User: The target is a DUF452 family protein from Cryptobacteroides.

Target sequence: MIQKFLKKEGRPSLLLIFGGWGTWPGLFSGYSYPEGSDVLLCCDYRSPDFDAGLLTGYGSVDLVAWSMGVWTAAHVLSGTGLEACPLRRRIAVNGTMYPVDDLRGIPVRVFEGTLERMSRPVLDKFVRRMCGKNLEEYLSRRPERSPEELKDELAALYTAVKGSGVCCDFRWDVAVIGREDMIFPAENQRRAWTGIRTAEMDAPHYGKELFEYAIGRND

Starting minibinder sequence: DVALDLAIARLFAALIRDPDDAALFRRLYAWIEERAERSGSPSSSPEGVAALRREIEELFVLVRAAEGDSERRAAIRSELYALVLQND

The predicted pose of the binder on its target:
Amino acid sequence: MIQKFLKKEGRPSLLLIFGGWGTWPGLFSGYSYPEGSDVLLCCDYRSPDFDAGLLTGYGSVDLVAWSMGVWTAAHVLSGTGLEACPLRRRIAVNGTMYPVDDLRGIPVRVFEGTLERMSRPVLDKFVRRMCGKNLEEYLSRRPERSPEELKDELAALYTAVKGSGVCCDFRWDVAVIGREDMIFPAENQRRAWTGIRTAEMDAPHYGKELFEYAIGRND
Amino acid sequence: DVALDLAIARLFAALIRDPDDAALFRRLYAWIEERAERSGSPSSSPEGVAALRREIEELFVLVRAAEGDSERRAAIRSELYALVLQND
């Protein structure tokens, strides 16, 4: 994966962000980040490689994971090589631990159809559904990743999800659910997060307000 | 149209709870026709809309047969979701 500091000022805390499928550094630029934190973005899951050395030296690490980043973060961070990672807060946003699943994630045929038929028109339709009312704001960030590159990332994610077995023993503190989410249907998210604290917003799958809510949480 | 897609998805949830509500089915099919008129894609032809309606009706036969089986009804809801959100 790509690991990029969006803010590196030698702060005592780290905000660790796992992006969704199709994330690039520009997607998370210019948000209102906590003053006491450096900010590290993880995205582009064509490779499973993760450098935990970048987390070294922080007194605390707050995690915000979006969409496919929820599953990815849990599987990457729950490994034995991450015992030195002082995770304090773990916030999931519009994603679940069952990312390709008819009951708890993206419906299987929707996910497979997006992967199999990936093209510019399919990507454009996905982006409209992901963004809803936030489409203009999303496009202002100049998304530049090609359908071919995004197909490769989605294929890698599907292979990883299928190959990991049943369940990861990773605890989450809060799941933020967009009521208008057309990618991870809100009812599937509610089912997936049974027994975990949830916060619901009138938001689609993507949104600056959604991400800043998750970033700014103290609990 | 994302707003119309969301409205249709919410109707599926309501219809799964009450699969004999003729007024909700009339609303569903009116919205499916409106969505087809706005789209203009090959699957939005009169033949494509008729095929989609038949697939929906077949899935609701399974919904009625799954009375009291909430997980089976939720799986059928995901199939209905896939039909509306499928890529052309």
């Amino acid at each position: 994966m790509i690991q990029k500091f969006l803010k590196k000022e030698g702060r005592p805390s780290l905000l660790l962000i796992f992006g969704g499928w199709g994330t690039w550094p520009g997607l998370f630029s210019g948000y209102s980040y906590p003053e006491g934190s450096d900010v590290l973005l993880c995205c582009d899951y064509r490779s499973p490689d993760f450098d935990a050395g970048l987390l070294t030296g922080y007194g605390s690490v707050d995690l915000v994971a979006w969409s496919m980043g929820v599953w990815t973060a849990a599987h990457v961070l729950s490994g034995t090589g991450l015992e030195a990672c002082p995770l304090r807060r773990r916030i999931a946003v519009n994603g679940t631990m069952y990312p390709v699943d008819d009951l708890r994630g993206i419906p299987v045929r929707v996910f497979e159809g997006t992967l199999e038929r990936m093209s510019r028109p399919v990507l454009d339709k996905f982006v409209r559904r992901m963004c809803g009312k936030n489409l203009e704001e999303y496009l202002s960030r100049r998304p530049e990743r090609s359908p071919e590159e995004l197909k490769d990332e989605l294929a890698a994610l599907y292979t990883a999800v299928k190959g990991s077995g049943v369940c990861c023993d990773f605890r989450w503190d809060v799941a933020v659910i967009g009521r208008e989410d057309m990618i991870f249907p809100a009812e599937n998210q509610r089912r997936a997060w049974t027994g975990i604290r949830t916060a619901e917003m009138d938001a689609p799958h993507y949104g600056k307000e959604l991400f800043e809510y998750a970033i700014g949480r103290n609990d | 149209d994302v707003a119309l897609d969301l409205a249709i998805a919410r109707l599926f949830a309501a219809l799964i709870r009450d699969p004999d509500d003729a007024a909700l089915f009339r609303r569903l099919y009116a919205w499916i026709e409106e969505r087809a008129e706005r789209s203009g894609s090959p699957s939005s032809s009169p033949e494509g809309v008729a095929a989609l309606r038949r697939e929906i009706e077949e899935l609701f036969v399974l919904v009625r047969a799954a009375e009291g089986d909430s997980e089976r009804r939720a799986a059928i809801r995901s199939e209905l979701y896939a039909l509306v959100l499928q890529n052309d």

Every structure and binding effect discussed here is computed rather than measured.

What is your best estimate of whether the binder swap E79W strengthens, weakens or preserves binding?

Advisor: It weakens binding, by this estimate. A bulky aromatic ring replaces an acidic side chain in helix 4. Neither sequence can be placed reliably on the target, so contacts cannot explain the loss. The starting design remains the parent sequence.

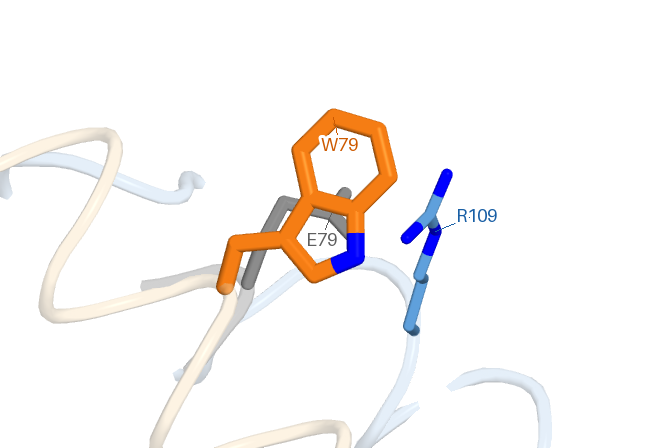
E79W beside target R109, with the old side chain gray, the new one orange and the target residue blue. Each close-up shows one of several predicted models, with close polar atoms joined by dashes; a bond that most other predictions lack is treated as absent in the text.

User: Does V2P improve recognition of the target?

Advisor: No, predicted recognition worsens. Proline restricts the backbone at the start of helix 1, but with the binder's placement still uncertain, the cause is unclear. V2 stays.

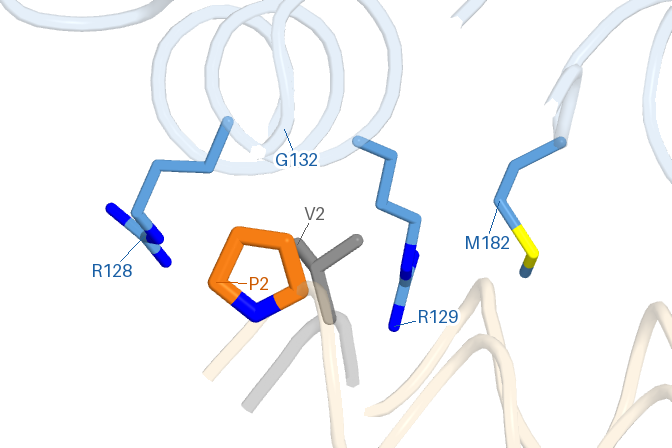
V2P with target R128, R129, G132 and M182.

User: What is the expected binding outcome of Q86F?

Advisor: Greatly improved binding is expected. With glutamine at this helix 4 position, the binder has no dependable placement. With phenylalanine it has one, and the ring rests against target G113, T114 and R117. Glycine's lack of a side chain probably leaves room for a broad, nonpolar ring to lie against the target helix. Q86F joins the parent sequence.

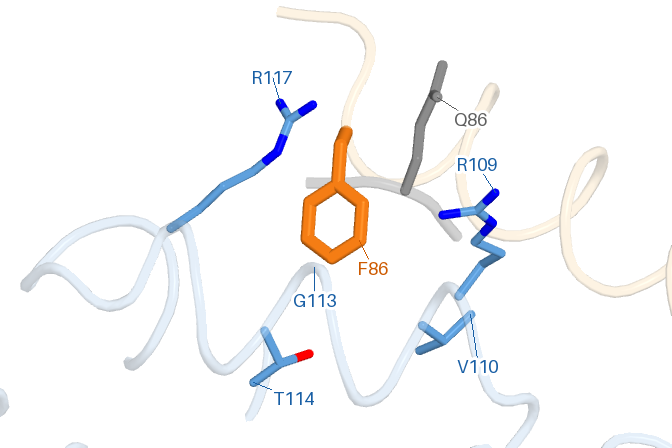
Q86F with target R109, V110, G113, T114 and R117.

User: Would the V2N variant bind better or worse than the parent sequence?

Advisor: Neither; the prediction is about the same. Valine lies against target R128 and R129, whereas polar asparagine only grazes those two, G132 and M182. The valine's packing seems to contribute little, and the swap is not kept.

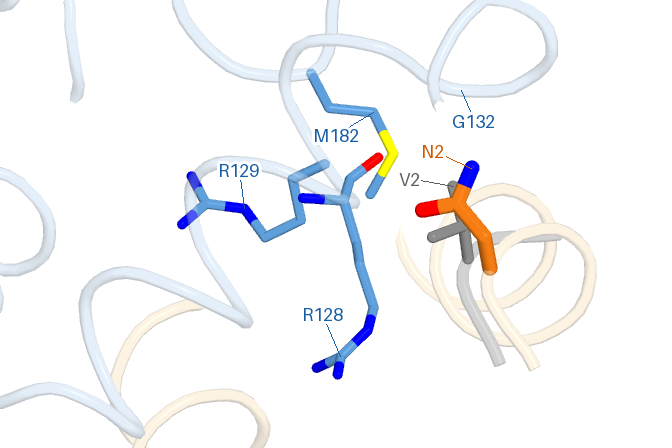
V2N with target R128, R129, G132 and M182.

User: Do you estimate that V2A strengthens, weakens or preserves binding?

Advisor: It preserves binding, by this estimate. Alanine gives up valine's packing and just brushes target R128, G132 and M182. Elsewhere, binder R10 gains a hydrogen bond to the backbone of target R179. Target K125 loses its packing and backbone hydrogen bond with binder L85, but also escapes the like charge of binder R35. These shifts may cancel out. The parent sequence keeps V2.

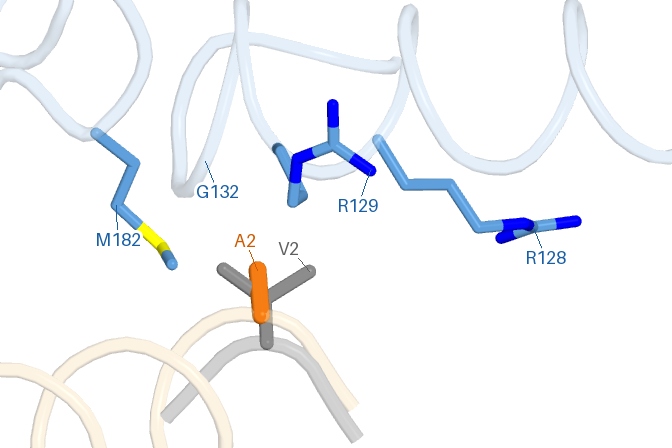
V2A with target R128, R129, G132 and M182.

User: Does A75R confer improved recognition?

Advisor: No, recognition is predicted to worsen. In helix 4, alanine's faint contact with target D102 gives way to arginine lying against target L103. Binder Y81 also gains packing with target M182 and a hydrogen bond to its backbone. These added contacts do not explain the decline, and the swap is dropped.

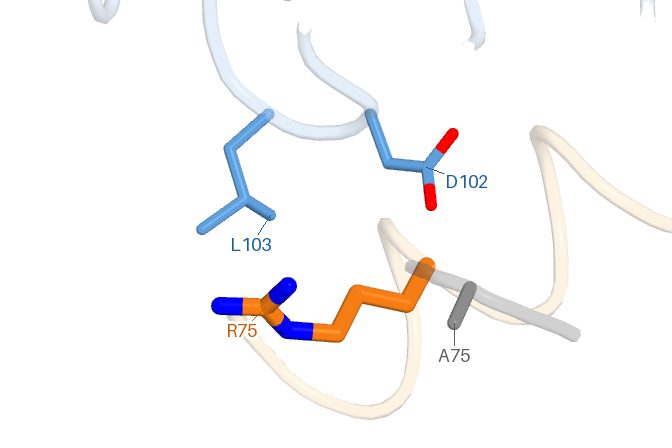
A75R with target D102 and L103.

User: What outcome is expected for E79Q?

Advisor: Binding is expected to stay about the same. Glutamate packs against target R109 and forms a salt bridge with it, while neutral glutamine only skims target D102. Binder E71 gains a salt bridge to target R104, which may compensate, although binder L85 loses its contacts with target K125. E79 stays.

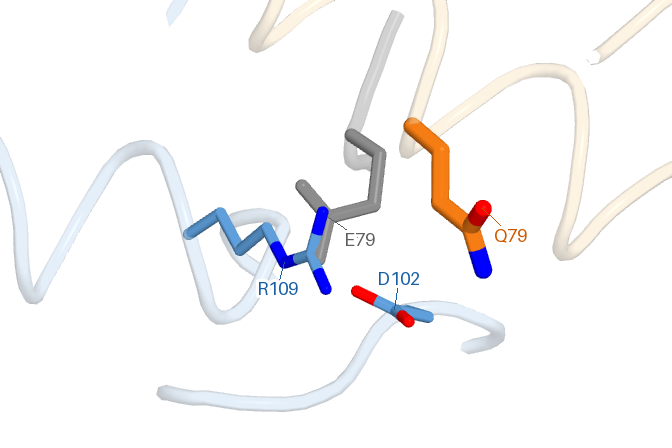
E79Q with target D102 and R109.

User: Would the S70L variant bind better or worse than the parent sequence?

Advisor: Better, according to the prediction. Serine, early in helix 4, hardly reaches target L103, whereas leucine nestles against it. Burying two nonpolar side chains together plausibly outweighs the lost packing between binder L85 and target K125. S70L is carried forward alongside Q86F.

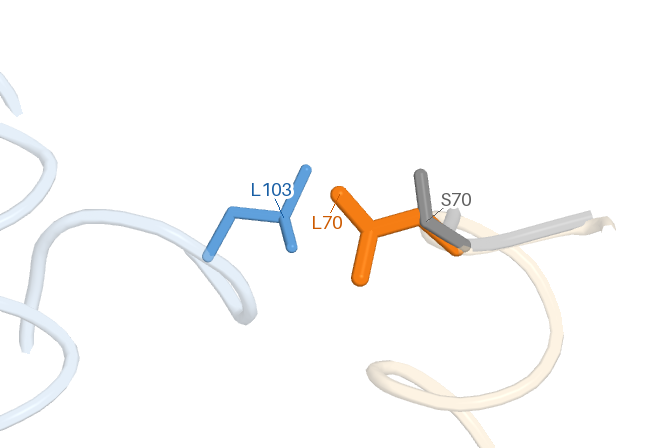
S70L with target L103.

User: By your estimate, does Y81A strengthen, weaken or preserve binding?

Advisor: It preserves predicted binding. The helix 4 tyrosine sits against target P107, while alanine makes only a glancing contact with target V110. Binder L85 also shifts its packing from target V110 to K125. The ring appears dispensable, but removing it brings no gain, so Y81 stays.

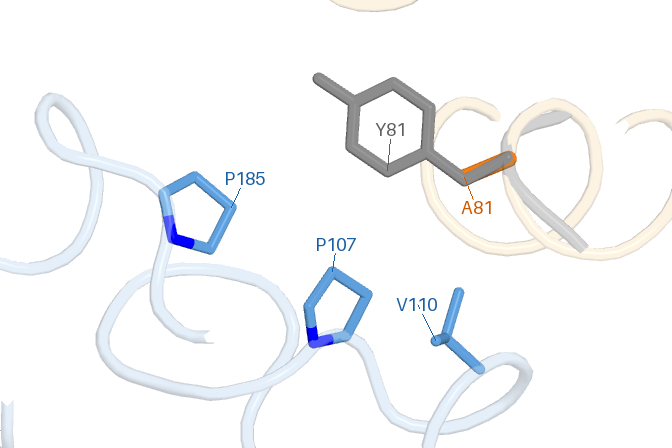
Y81A with target P107, V110 and P185.

User: Does V2Q improve recognition?

Advisor: No; modelled recognition is essentially unaffected. Packing moves from target R128 with valine to target G132 with glutamine, and binder R17 loses its salt bridge to target E187. Together with the asparagine and alanine variants, this suggests a tolerant position, with proline the exception in the starting design. The parent sequence is unchanged.

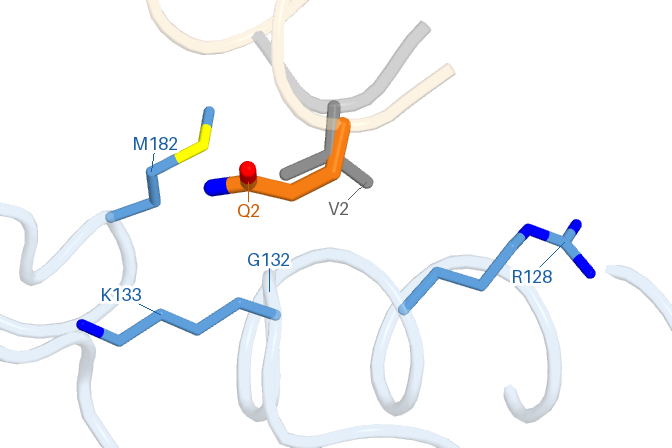
V2Q with target R128, G132, K133 and M182.

User: What is the expected binding outcome of S78K?

Advisor: Sharply diminished binding is expected. This helix 4 serine tucks against target P107 and R109, and hydrogen bonds to target D102 and the backbone of V108 and R109. With lysine, the binder can no longer be placed reliably. A small hydroxyl probably fits this tight polar site in a way that a long, charged side chain cannot, even with an aspartate nearby. S78 is retained.

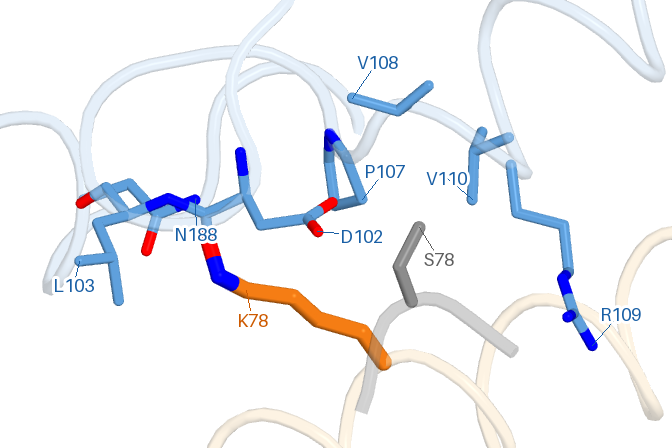
S78K with target residues including D102, P107, V108 and R109.

User: Would the A9M variant bind better or worse than the parent sequence?

Advisor: Far better, as predicted. Alanine in helix 1 makes no consistent contact with the target, but methionine reaches target M182. Its long, flexible side chain probably covers nonpolar surface that alanine leaves open. Target R129 also gains packing with binder V2 and a salt bridge with binder D5, though it now lies near the like charge of binder R35. This suggests that helix 1 as a whole seats better. A9M joins the parent sequence.

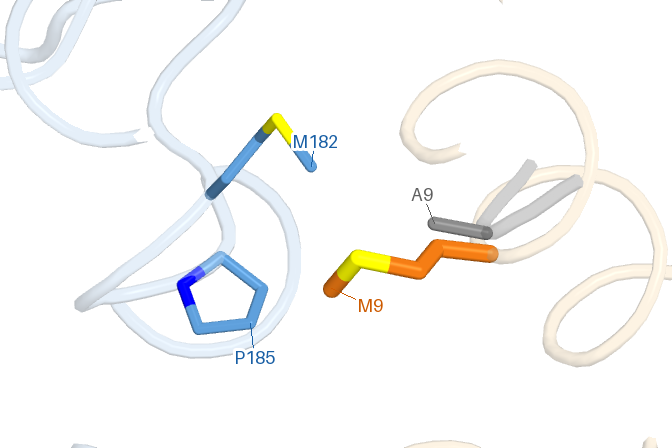
A9M with target M182 and P185.

User: What is your estimate for F86T: stronger, weaker or preserved binding?

Advisor: Weaker, by this estimate. Phenylalanine spans target V110, G113, T114 and R117, while threonine reaches only the first two. Since glutamine also fares worse here, the patch seems to favor a large hydrophobic side chain. F86 stays.

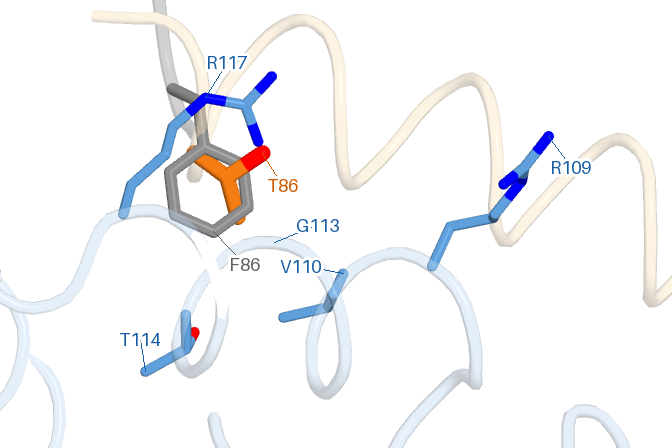
F86T with target R109, V110, G113, T114 and R117.

User: Does E71P confer improved recognition?

Advisor: No; predicted recognition is about the same. Glutamate only brushes target L103, and proline makes closer contact without evident benefit. Its location near the start of helix 4 may explain why proline is tolerated. The swap is not adopted.

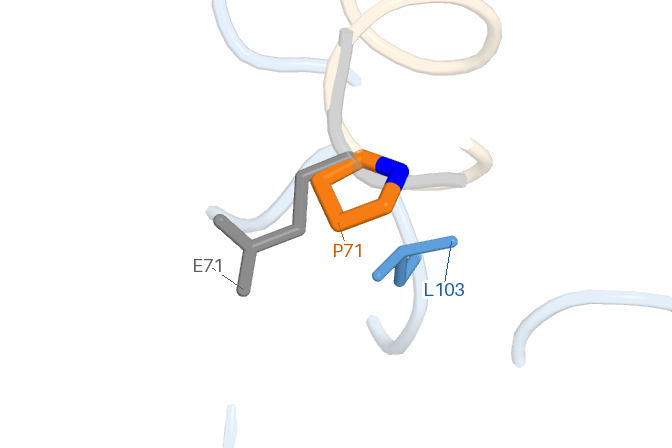
E71P with target L103.

User: What outcome is expected for E71R?

Advisor: Probably unchanged binding, going by the prediction. Arginine turns glutamate's light touch on target L103 into packing and adds a salt bridge to target D101, but it also approaches the positive charge of target R104. Attraction and repulsion may offset each other. E71 stays.

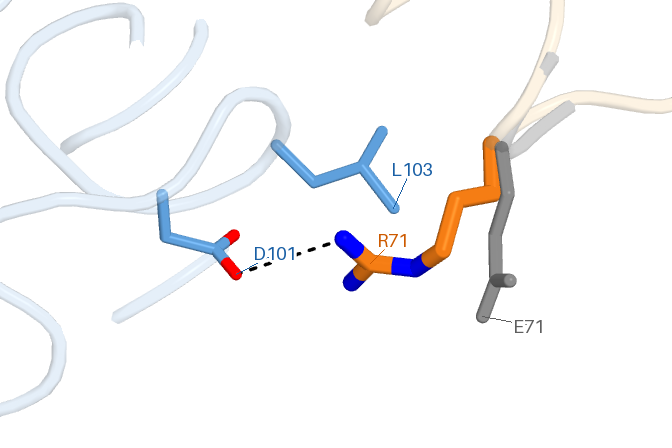
E71R with target D101 and L103.

User: Would the A74M variant bind better or worse than the parent sequence?

Advisor: Neither; computed binding is similar. Alanine in helix 4 already rests against target D102 and L103, and methionine meets the same pair, while binder E71 gains packing with target L103. The extra length finds no new partner, which may be why it adds little. A74 is kept.

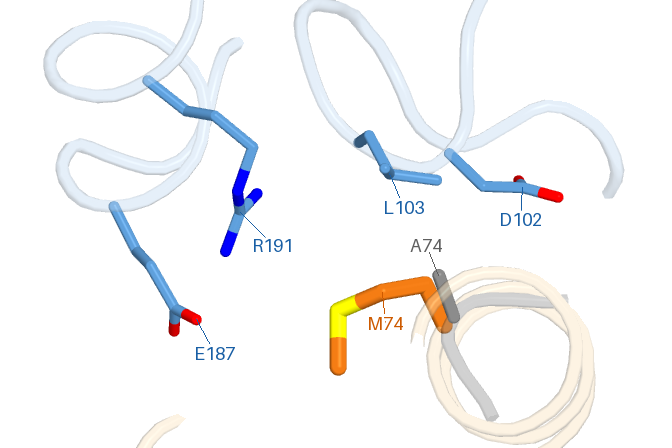
A74M with target D102, L103, E187 and R191.

User: Do you estimate that R77K strengthens, weakens or preserves binding?

Advisor: It preserves binding, by this estimate. The helix 4 arginine forms a salt bridge with target E187 and hydrogen bonds to target N188 and the backbone of D102, but lies near the like charge of target R191. Lysine keeps only the salt bridge. Relief from repulsion may balance the lost hydrogen bonds. R77 stays.

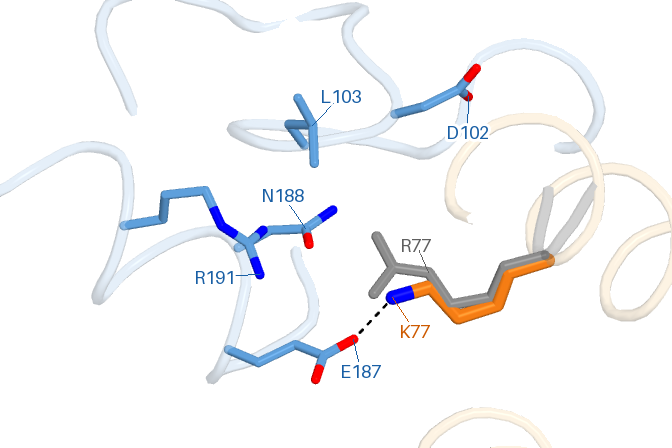
R77K with target D102, L103, E187, N188 and R191.

User: Which design comes out best overall?

Advisor: The A9M+S70L+Q86F variant, which is predicted to bind far better than the starting design and has a confidently modelled interface.

Its sequence: DVALDLAIMRLFAALIRDPDDAALFRRLYAWIEERAERSGSPSSSPEGVAALRREIEELFVLVRAAEGDLERRAAIRSELYALVLFND

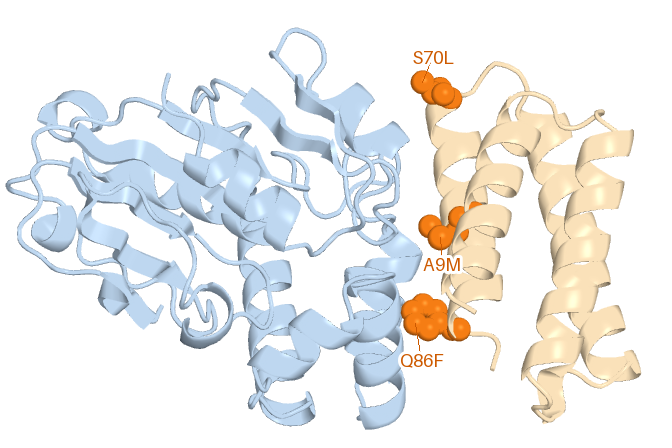
The whole final complex, with the target pale blue, the binder pale orange and the side chains of binder M9, L70 and F86 as orange spheres.

User: What does this target want from a binder?

Advisor: The predictions favor hydrophobic side chains from helices 1 and 4 at three sites: phenylalanine at binder position 86 against target V110, G113, T114 and R117, methionine at 9 against target M182, and leucine at 70 against target L103. The first two bring the largest gains. They also favor keeping the small serine at 78, which hydrogen bonds to target D102 and the nearby target backbone.

Salt bridges accompany this packing, including binder D5 with target R129, binder D88 with target K125, and binder R17 and R77 with target E187. Their individual worth is uncertain, though lysine serves about as well at 77. Binder positions 71, 74 and 81 accept the swaps tried, and 2 and 79 accept some, so an extra contact alone does not ensure a better prediction.

The predictions argue most strongly against lysine at binder position 78. They also disfavor threonine or glutamine at 86 and arginine at 75, along with tryptophan at 79 and proline at 2, although those last two are assessed only in the starting design.